Client: What is the target, and where does the binder sit on it?

Consultant: It is an SDR family NAD(P)-dependent oxidoreductase from Alphaproteobacteria, possibly just one domain. The site spans two helices and neighboring strands and loops, mixing acidic residues with hydrophobic patches. Every structure and effect on binding here is computed, not measured.

Client: These are the sequences, with the antibody Fv numbered sequentially along each chain.

Target: MKDFSGKIAVVTGGGSGIGRALVQALTSEGCSVAMCDIREADMLETVRIAEKTAVQGVKITTFVADVAQEKETLAFRDHTGEQHETDHVHLLFNNAGIGGGGSMINTP

Starting Fv: VH: QVQLQQSGTELVMPGASVKMSCKASGYSRSGGPMHWVKQRPGQGLEWIGSIYFGAGIASHNEKFKGKATLTVDESSSTAYMQLSSLTSEDSAVYFCSRPPFRRSAEDYWGQGTSVTVSS VL: DIVLTQSPAILSVSPGERVSFSCRASQNVYKYVHWYQQRTNESPRLIIKYTSELISGIPSRFSGSGSGTDFTLSINSVESEDIADYYCQQVLLRVYTFGGGTKLELK

This is the structural model for those sequences.
């Protein structure tokens, strides 16, 4: 595994399942994470879990978005630029899926 | 030199609407955020909501849904807030603000728009 | 919504004294608290982000600390230019709430 310390990752679908596990794992390795999901409460549970093991200085941010909606995805990108003060991210985990013919879930 | 210039003082009747503007100059990023904050005389700050220029998507404090409508004109770098069904509770100074964004490390605030709802 | 309670409402100090501002959150906000300064007849400005990160250009006499539900802004030697209202803000939940503010005055 590459060194994640000081890096910034985006995780779509971070409020449950594999996305939640990715957020916890990345932040425990020193990677800051911007996540999105359709329910804020689910993402706050991921924050609760991940903050227990996150390396000091790591930032975990949430954004309510349905990634099937292009404008919400663009808003999430710009929210990430605000919250993590960055022009780019180092890692993208498109867990909620982007694919031909609609919503698909990709898993790393 | 980044500046946020807000529209002027509004004296309005109860039940009316008012639309105020916040024009960003010296700062021309598409997709950047604009936040709106209310401050009643002699009182603290209250977050109304935010909007992103590129997406046109707003996020509101639940208290202000139905009261405040946020829009943007990306081509003129201008954000707008319309307040509807005005009451005396809406008499306040309203600030626009750009928080730190991407490589810009400072926040920026407009000078405030004063709204007075007369009876 | 997360409620932030600032205390006291007013702090009266002499120049050179150390002062601390308290902010208490109604639920755990981890480190996700910002602090703002607002001088009389001016707009607010961000002075500290994420509990303890001092904004460029803000004097080093300002500092922030805390976590969870209890946060502190400190000025280690108050100067007359520091006379202002101070607000904390939580930035964990989408409704970004502010505390009620604490006014700093000189005796």
């Amino acid at each position: 595994m590459k060194d994640f310390s000081g890096k910034i990752a985006v995780v779509t679908g971070g409020g449950s399942g594999i996305g939640r596990a990715l957020v916890q794992a990345l932040t425990s390795e020193g990677c800051s994470v911007a996540m999105c999901d359709i329910r804020e409460a689910d993402m706050l549970e991921t924050v609760r879990i991940a903050e227990k093991t996150a390396v000091q200085g790591v930032k975990i941010t949430t954004f309510v978005a349905d990634v099937a909606q292009e404008k919400e995805t663009l808003a999430f990108r710009d929210h990430t630029g605000e919250q993590h003060e960055t022009d780019h991210v180092h890692l993208l985990f498109n867990n909620a899926g982007i694919g031909g013919g609609g919503s698909m879930i990709n898993t790393p | 030199q980044v500046q946020l210039q807000q529209s002027g003082t509004e004296l309005v009747m109860p039940g009316a609407s008012v639309k105020m503007s916040c024009k960003a100059s010296g700062y021309s990023r598409s997709g950047g955020p604009m936040h709106w904050v209310k401050q009643r005389p002699g009182q603290g700050l209250e977050w109304i909501g935010s909007i992103y220029f590129g997406a046109g998507i707003a996020s509101h404090n639940e208290k202000f849904k139905g009261k405040a409508t946020l829009t943007v004109d990306e081509s003129s770098s201008t954000a707008y807030m319309q307040l509807s069904s005005l009451t005396s509770e809406d008499s306040a100074v309203y600030f626009c603000s750009r928080p730190p964004f991407r490589r810009s490390a400072e926040d920026y605030w407009g000078q405030g728009t004063s709204v007075t709802v007369s009876s | 919504d997360i409620v932030l309670t600032q205390s006291p409402a007013i702090l009266s100090v002499s120049p050179g004294e150390r002062v601390s501002f308290s902010c208490r959150a109604s639920q755990n906000v981890y480190k996700y608290v910002h602090w703002y300064q607002q001088r009389t007849n001016e707009s607010p400005r961000l002075i500290i982000k994420y509990t303890s990160e001092l904004i460029s250009g803000i004097p080093s006499r300002f500092s922030g600390s805390g976590s969870g539900t209890d946060f502190t802004l400190s000025i280690n030697s108050v100067e007359s230019e520091d006379i202002a209202d101070y607000y904390c803000q939580q930035v964990l939940l989408r409704v970004y709430t502010f505390g009620g503010g604490t006014k700093l005055e000189l005796k």

If heavy Ile57Leu and light Leu93Asp were made, would binding suffer?

Consultant: Yes, predicted binding suffers badly. In the parent sequence, heavy Ile57 rests against target Lys71 and Ala75, and light Leu93 against target Leu44. The variant has no reliable pose, but aspartate plausibly suits neither that leucine nor nearby target Glu40.

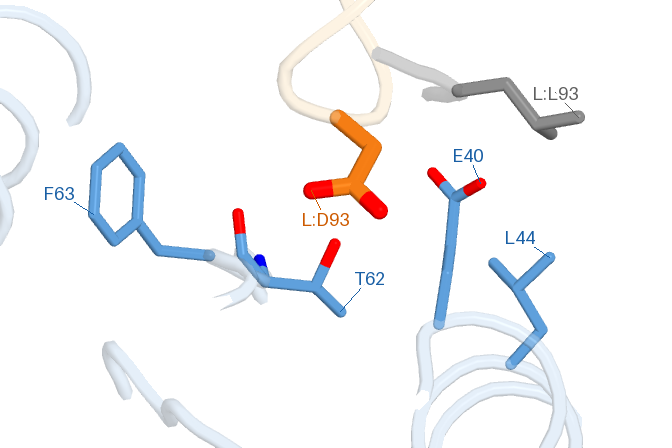
Light Leu93Asp is overlaid on the earlier pose near target Glu40 and Leu44, with the old side chain gray, the new orange and target residues blue. In every panel, a dashed line is a polar contact in that particular model; some don't hold up in repeat predictions, and the text doesn't count them.

Client: Is the variant with heavy Gly54Ser and Arg103His predicted to bind more strongly?

Consultant: Yes, it appears to, and it becomes the parent sequence. In CDR-H2, Ser54 hydrogen-bonds to target Asp78, where glycine had no steady contact. His103 gives up arginine's salt bridge to target Asp87. The new bond may outweigh that loss, though neither mutation is tested alone.

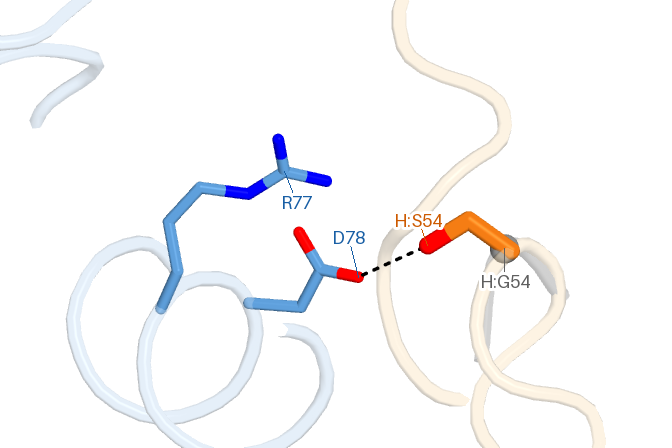
Heavy Gly54Ser is shown with target Arg77 and Asp78.

Client: Which direction does affinity move with heavy Arg29Phe and Ile57Val?

Consultant: Downward, in the prediction. Arg29 only grazes target Asp87 by now, and phenylalanine finds no steady partner. Val57 keeps target Lys71 and Ala75 but loses Glu72. Less helix coverage, or less positive charge near an acidic surface, could be responsible.

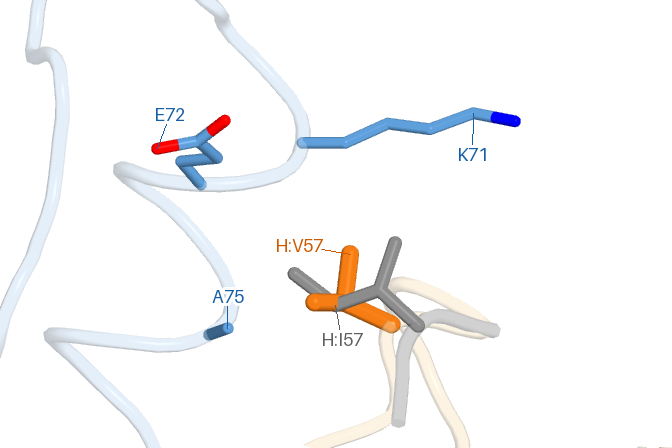
Heavy Ile57Val is shown with target Lys71, Glu72 and Ala75.

Client: I only have budget for improvements. Does heavy Arg29Lys, Gly32Pro and Ile57Asn with light Lys31His qualify?

Consultant: It doesn't; predicted binding drops sharply and the pose shifts. Light His31 loses lysine's salt bridge to target Glu51 and its hydrogen bond to the Val58 backbone. Heavy Asn57 merely brushes the target, and Lys29 makes no steady contact. Heavy Pro32 gains packing against target Glu82, apparently too little to compensate.

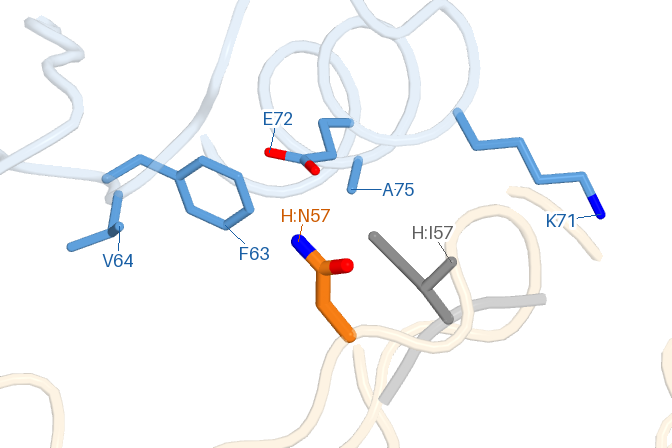
Heavy Ile57Asn is shown with target Phe63, Val64, Lys71, Glu72 and Ala75.

Client: My colleague thinks heavy Gly31Ser and Arg102Gln with light Tyr30Lys and Tyr32Arg bind more poorly than the parent sequence. Is that true?

Consultant: The prediction agrees, by a wide margin, and offers no dependable pose. The heavy positions had only glancing contacts. Both CDR-L1 tyrosines, however, lay against target Glu51, with Tyr30 also covering Val47, and Tyr32 hydrogen-bonding to Glu51 and the Ile60 backbone. Flexible positive side chains probably cannot replace those rings, even beside an acid.

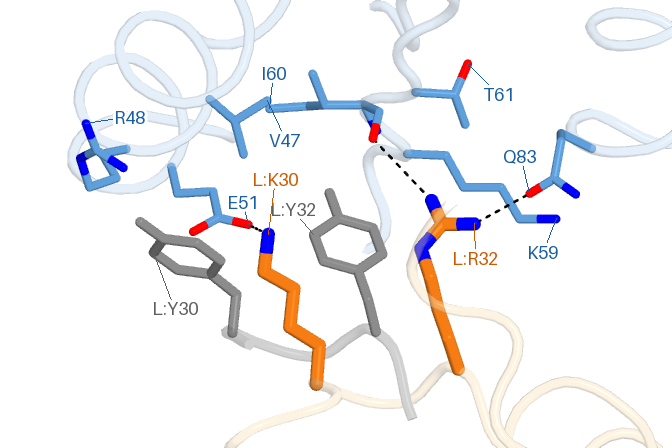
Light Tyr32Arg and Tyr30Lys are shown with target Val47, Glu51 and Ile60.

Client: Does the variant with light Lys31Tyr and Tyr96Gln retain less affinity?

Consultant: Yes, it is predicted to retain less. Tyr31 hydrogen-bonds to target Glu51 and the Val58 backbone, but the salt bridge is gone, as is another between light Glu53 and target Lys59. Gln96 loses faint contacts with target His79 and Gln83. As with histidine earlier, losing the charge at light 31 may matter.

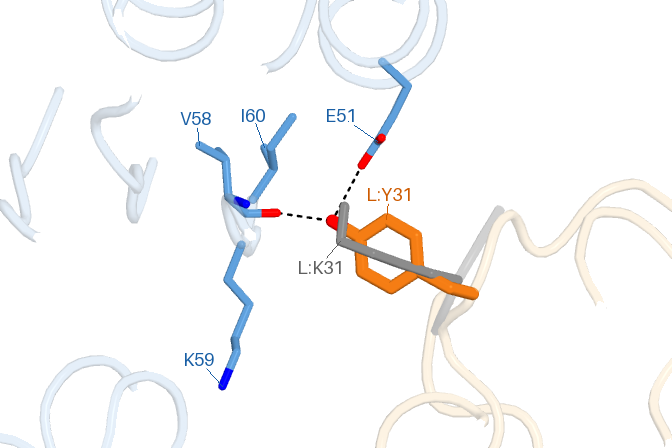
Light Lys31Tyr is shown with target Glu51 and Val58.

Client: Would binding suffer with heavy Tyr52Trp and Pro100Gly?

Consultant: Yes, severely, by the prediction. Trp52 keeps tyrosine's packing against target Phe63, Ala75, Asp78 and His79, but not its hydrogen bond to His79. Gly100, like proline, hardly reaches the target. The contacts explain little of so large a drop; tryptophan's bulk or a looser CDR-H3 might.

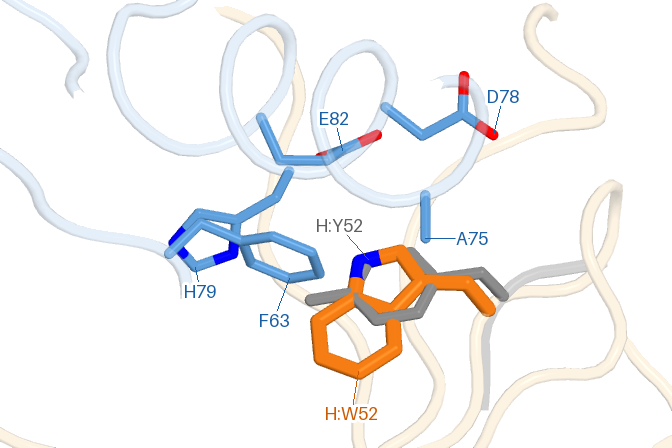
Heavy Tyr52Trp is shown with target Phe63, Ala75, Asp78 and His79.

Client: Should heavy Pro33Lys with light Leu92Ile bind more strongly?

Consultant: No, it is predicted to bind far more weakly. Lys33 stays against target Glu82 and adds a hydrogen bond to His79, but heavy Tyr52 loses target Asp78. Light Ile92 only skims target Leu44, where leucine packed, and light Arg94 loses its backbone hydrogen bond to target Glu40. Either altered shape may disturb its neighbors.

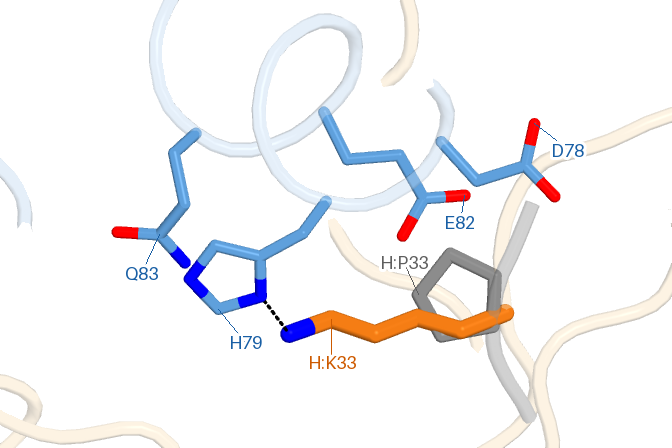
Heavy Pro33Lys is shown with target His79 and Glu82.

Client: Which way does affinity go with heavy Ile57Asn plus light Tyr30Arg, Lys49Glu and Leu93Phe?

Consultant: Steeply downward in the prediction, with no trustworthy pose. All four replace residues that touch the target, so blame is hard to assign. Light Lys49 formed a framework salt bridge with target Glu85, and glutamate there would presumably repel it.

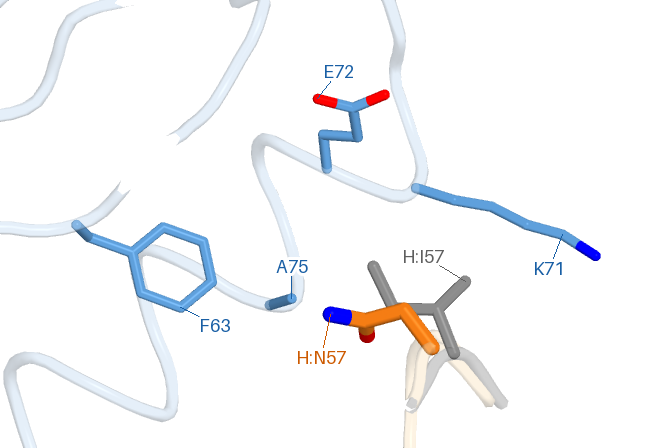
Heavy Ile57Asn is overlaid on the earlier pose near target Lys71, Glu72 and Ala75.

Client: Does heavy Pro100Leu with Phe101Thr earn a place in my budget?

Consultant: It doesn't; predicted binding is flat, so the parent sequence stays. Leu100 settles against target Glu85, which proline only brushed, while Thr101 gives up phenylalanine's packing on target Gly81, Thr86 and Asp87. These CDR-H3 changes may cancel out.

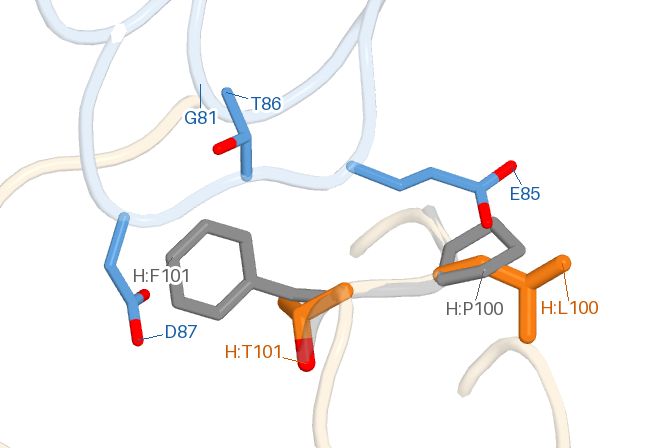
Heavy Phe101Thr and Pro100Leu are shown with target Gly81, Glu85, Thr86 and Asp87.

Client: My colleague expects poorer binding from heavy Ser30Thr with light Leu93Thr. Your opinion?

Consultant: No, it is predicted to bind more strongly, and both mutations carry forward. The contacts don't explain why. Heavy 30 has no steady contact either way, and light Thr93 only grazes target Glu40 and Leu44, where leucine packed against Leu44.

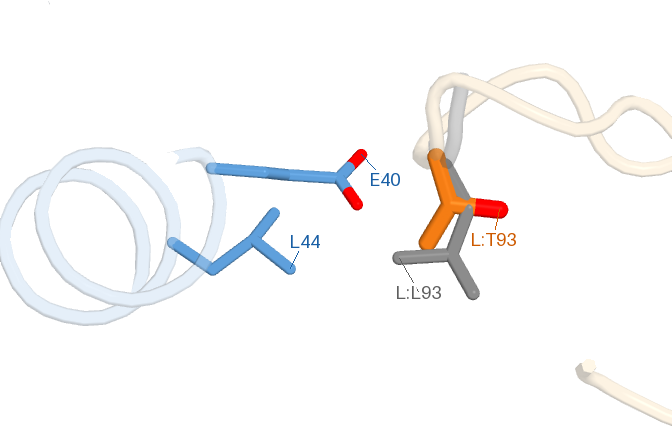
Light Leu93Thr is shown with target Glu40 and Leu44.

Client: Does heavy Pro100Phe with light Arg94Lys retain less affinity?

Consultant: No, predicted affinity is about the same, and neither is kept. Phe100 takes up packing against target Glu82 as heavy Pro99 loses it. Lys94 trades contact with target Val64 for Glu40 and keeps its backbone hydrogen bond to Glu40, which needs no particular side chain.

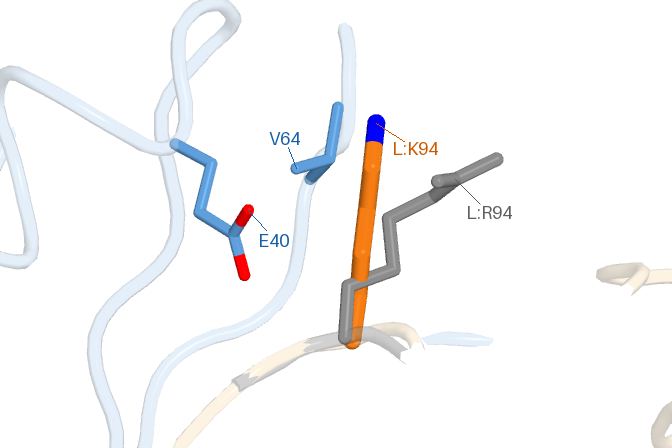
Light Arg94Lys is shown with target Glu40 and Val64.

Client: If heavy Ser28Thr, Pro33Ser, Ala55Ser and Phe101Ser were made, would binding suffer?

Consultant: No, predicted binding actually improves, giving a new parent sequence. Where proline simply packed, Ser33 hydrogen-bonds to target Glu82 through both side chain and backbone; proline has no backbone NH to donate. Ser55 extends alanine's contact with target Ala75 to Lys71 and Leu74. Thr28 has no steady contact, and Ser101 just brushes target Glu85. Positions 33 and 55 are plausible contributors, but neither is isolated.

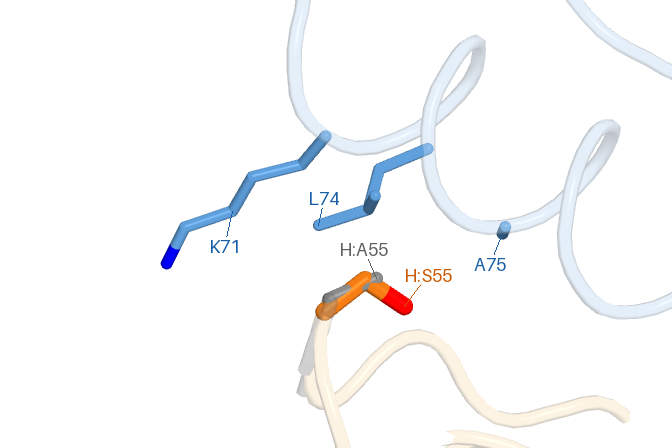
Heavy Ala55Ser is shown with target Lys71, Leu74 and Ala75.

Client: Is heavy Tyr52Leu with light Arg94His predicted to bind more strongly?

Consultant: No, it appears comparable and isn't adopted. Leu52 loses the hydrogen bond to target His79 but still packs against Phe63, Asp78 and His79, adding Ala75. His94 keeps the backbone bond to target Glu40 and adds a side-chain one. Fit at heavy 52 may matter more than the hydroxyl.

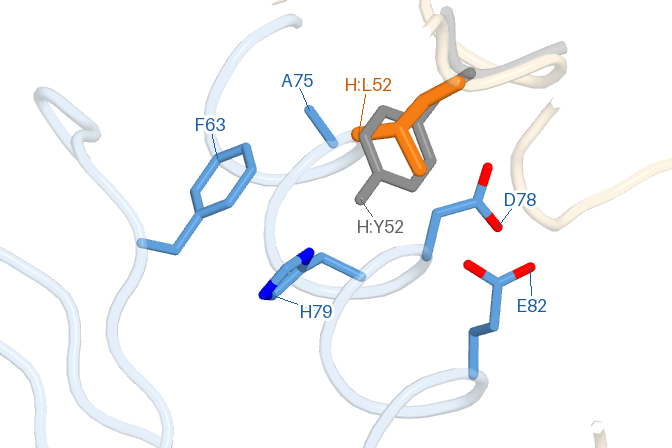
Heavy Tyr52Leu is shown with target Phe63, Ala75, Asp78 and His79.

Client: Where does affinity move with heavy Ile57Trp and Arg102His?

Consultant: Nowhere; the prediction stays put, as does the parent sequence. Trp57 holds target Glu72 and Ala75 but loses Lys71. His102 still lies along target Glu85, Thr86 and Asp87, without arginine's salt bridge to Asp87. Preserved packing may be enough at both positions.

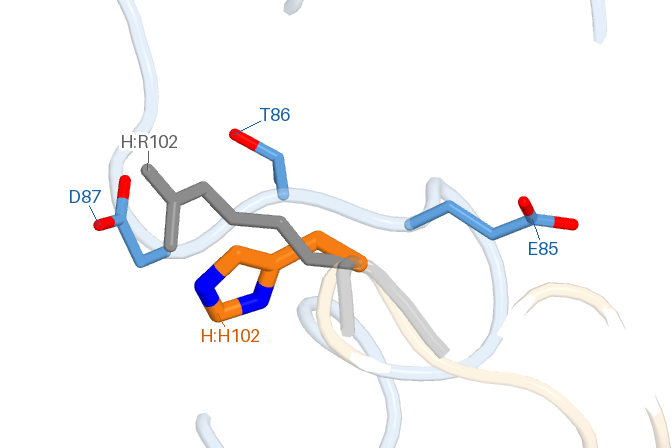
Heavy Arg102His is shown with target Glu85, Thr86 and Asp87.

Client: Does heavy Tyr52Phe with light Leu92Glu qualify for my budget?

Consultant: It doesn't; predicted binding falls steeply, leaving no credible pose. Phe52 lacks the hydroxyl that bonded to target His79, but so did the tolerated leucine. I suspect Glu92, which puts a charge where light Leu92 met hydrophobic target Leu44.

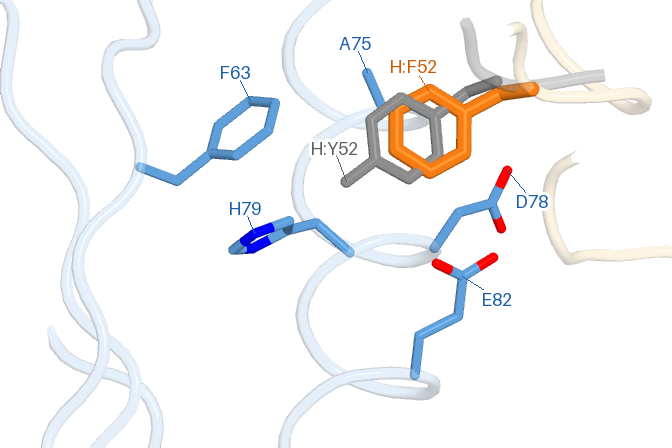
Heavy Tyr52Phe is shown with target Phe63, Asp78 and His79.

Client: My colleague also expects poorer binding from heavy Tyr52Phe with light Tyr96Glu. Is that so?

Consultant: No, predicted binding is comparable, and the parent sequence stands. Phe52 keeps its packing against target Phe63, Asp78 and His79 without the hydrogen bond, and Glu96 loses only faint contacts with target His79 and Gln83. That strengthens the case against light Leu92Glu in the previous round.

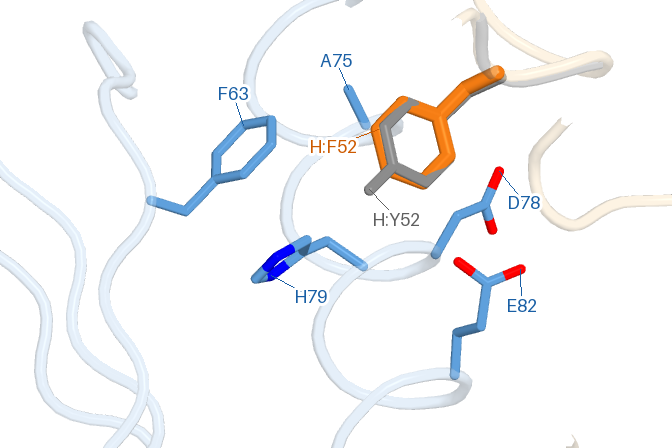
Heavy Tyr52Phe is shown with target Phe63, Asp78 and His79.

Client: Which design comes out best overall?

Consultant: The one carrying heavy Ser28Thr, Ser30Thr, Pro33Ser, Gly54Ser, Ala55Ser, Phe101Ser and Arg103His with light Leu93Thr. It is predicted to bind far better than the start, with a confidently modelled interface.

Final Fv: VH: QVQLQQSGTELVMPGASVKMSCKASGYTRTGGSMHWVKQRPGQGLEWIGSIYFSSGIASHNEKFKGKATLTVDESSSTAYMQLSSLTSEDSAVYFCSRPPSRHSAEDYWGQGTSVTVSS VL: DIVLTQSPAILSVSPGERVSFSCRASQNVYKYVHWYQQRTNESPRLIIKYTSELISGIPSRFSGSGSGTDFTLSINSVESEDIADYYCQQVLTRVYTFGGGTKLELK

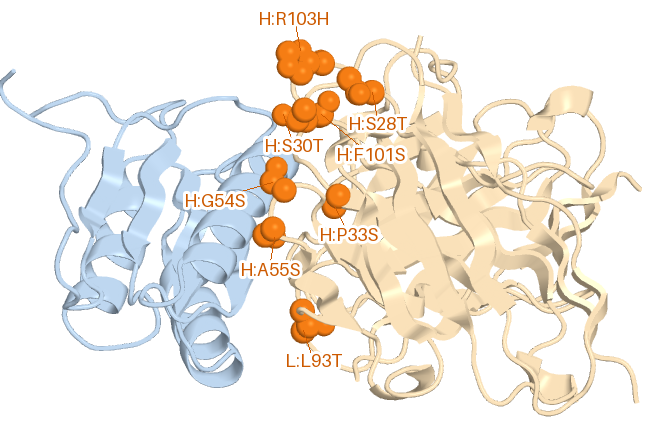
The final complex shows the target in pale blue, the binder in pale orange and side chains changed from the start as orange spheres.

Client: So what does this target want from a binder?

Consultant: On the heavy chain, the predictions favor small polar residues at 33, 54 and 55, along the target helix running from Lys71 to Glu82. Position 52 suits tyrosine, phenylalanine or leucine against target Phe63 and His79. Isoleucine or tryptophan serves at 57, and arginine or histidine at 102.

On the light chain, they favor Tyr30, Lys31 and Tyr32 around target Glu51, Lys49 opposite target Glu85, and Leu92 against target Leu44. Threonine suits 93, while 94 accepts arginine, lysine or histidine, keeping its backbone bond to target Glu40.

They argue against acids at light 49, 92 or 93, replacing the CDR-L1 tyrosines with charged residues, removing the charge at light 31, and shrinking heavy 57. Because the mutations always come in groups, each preference is an inference.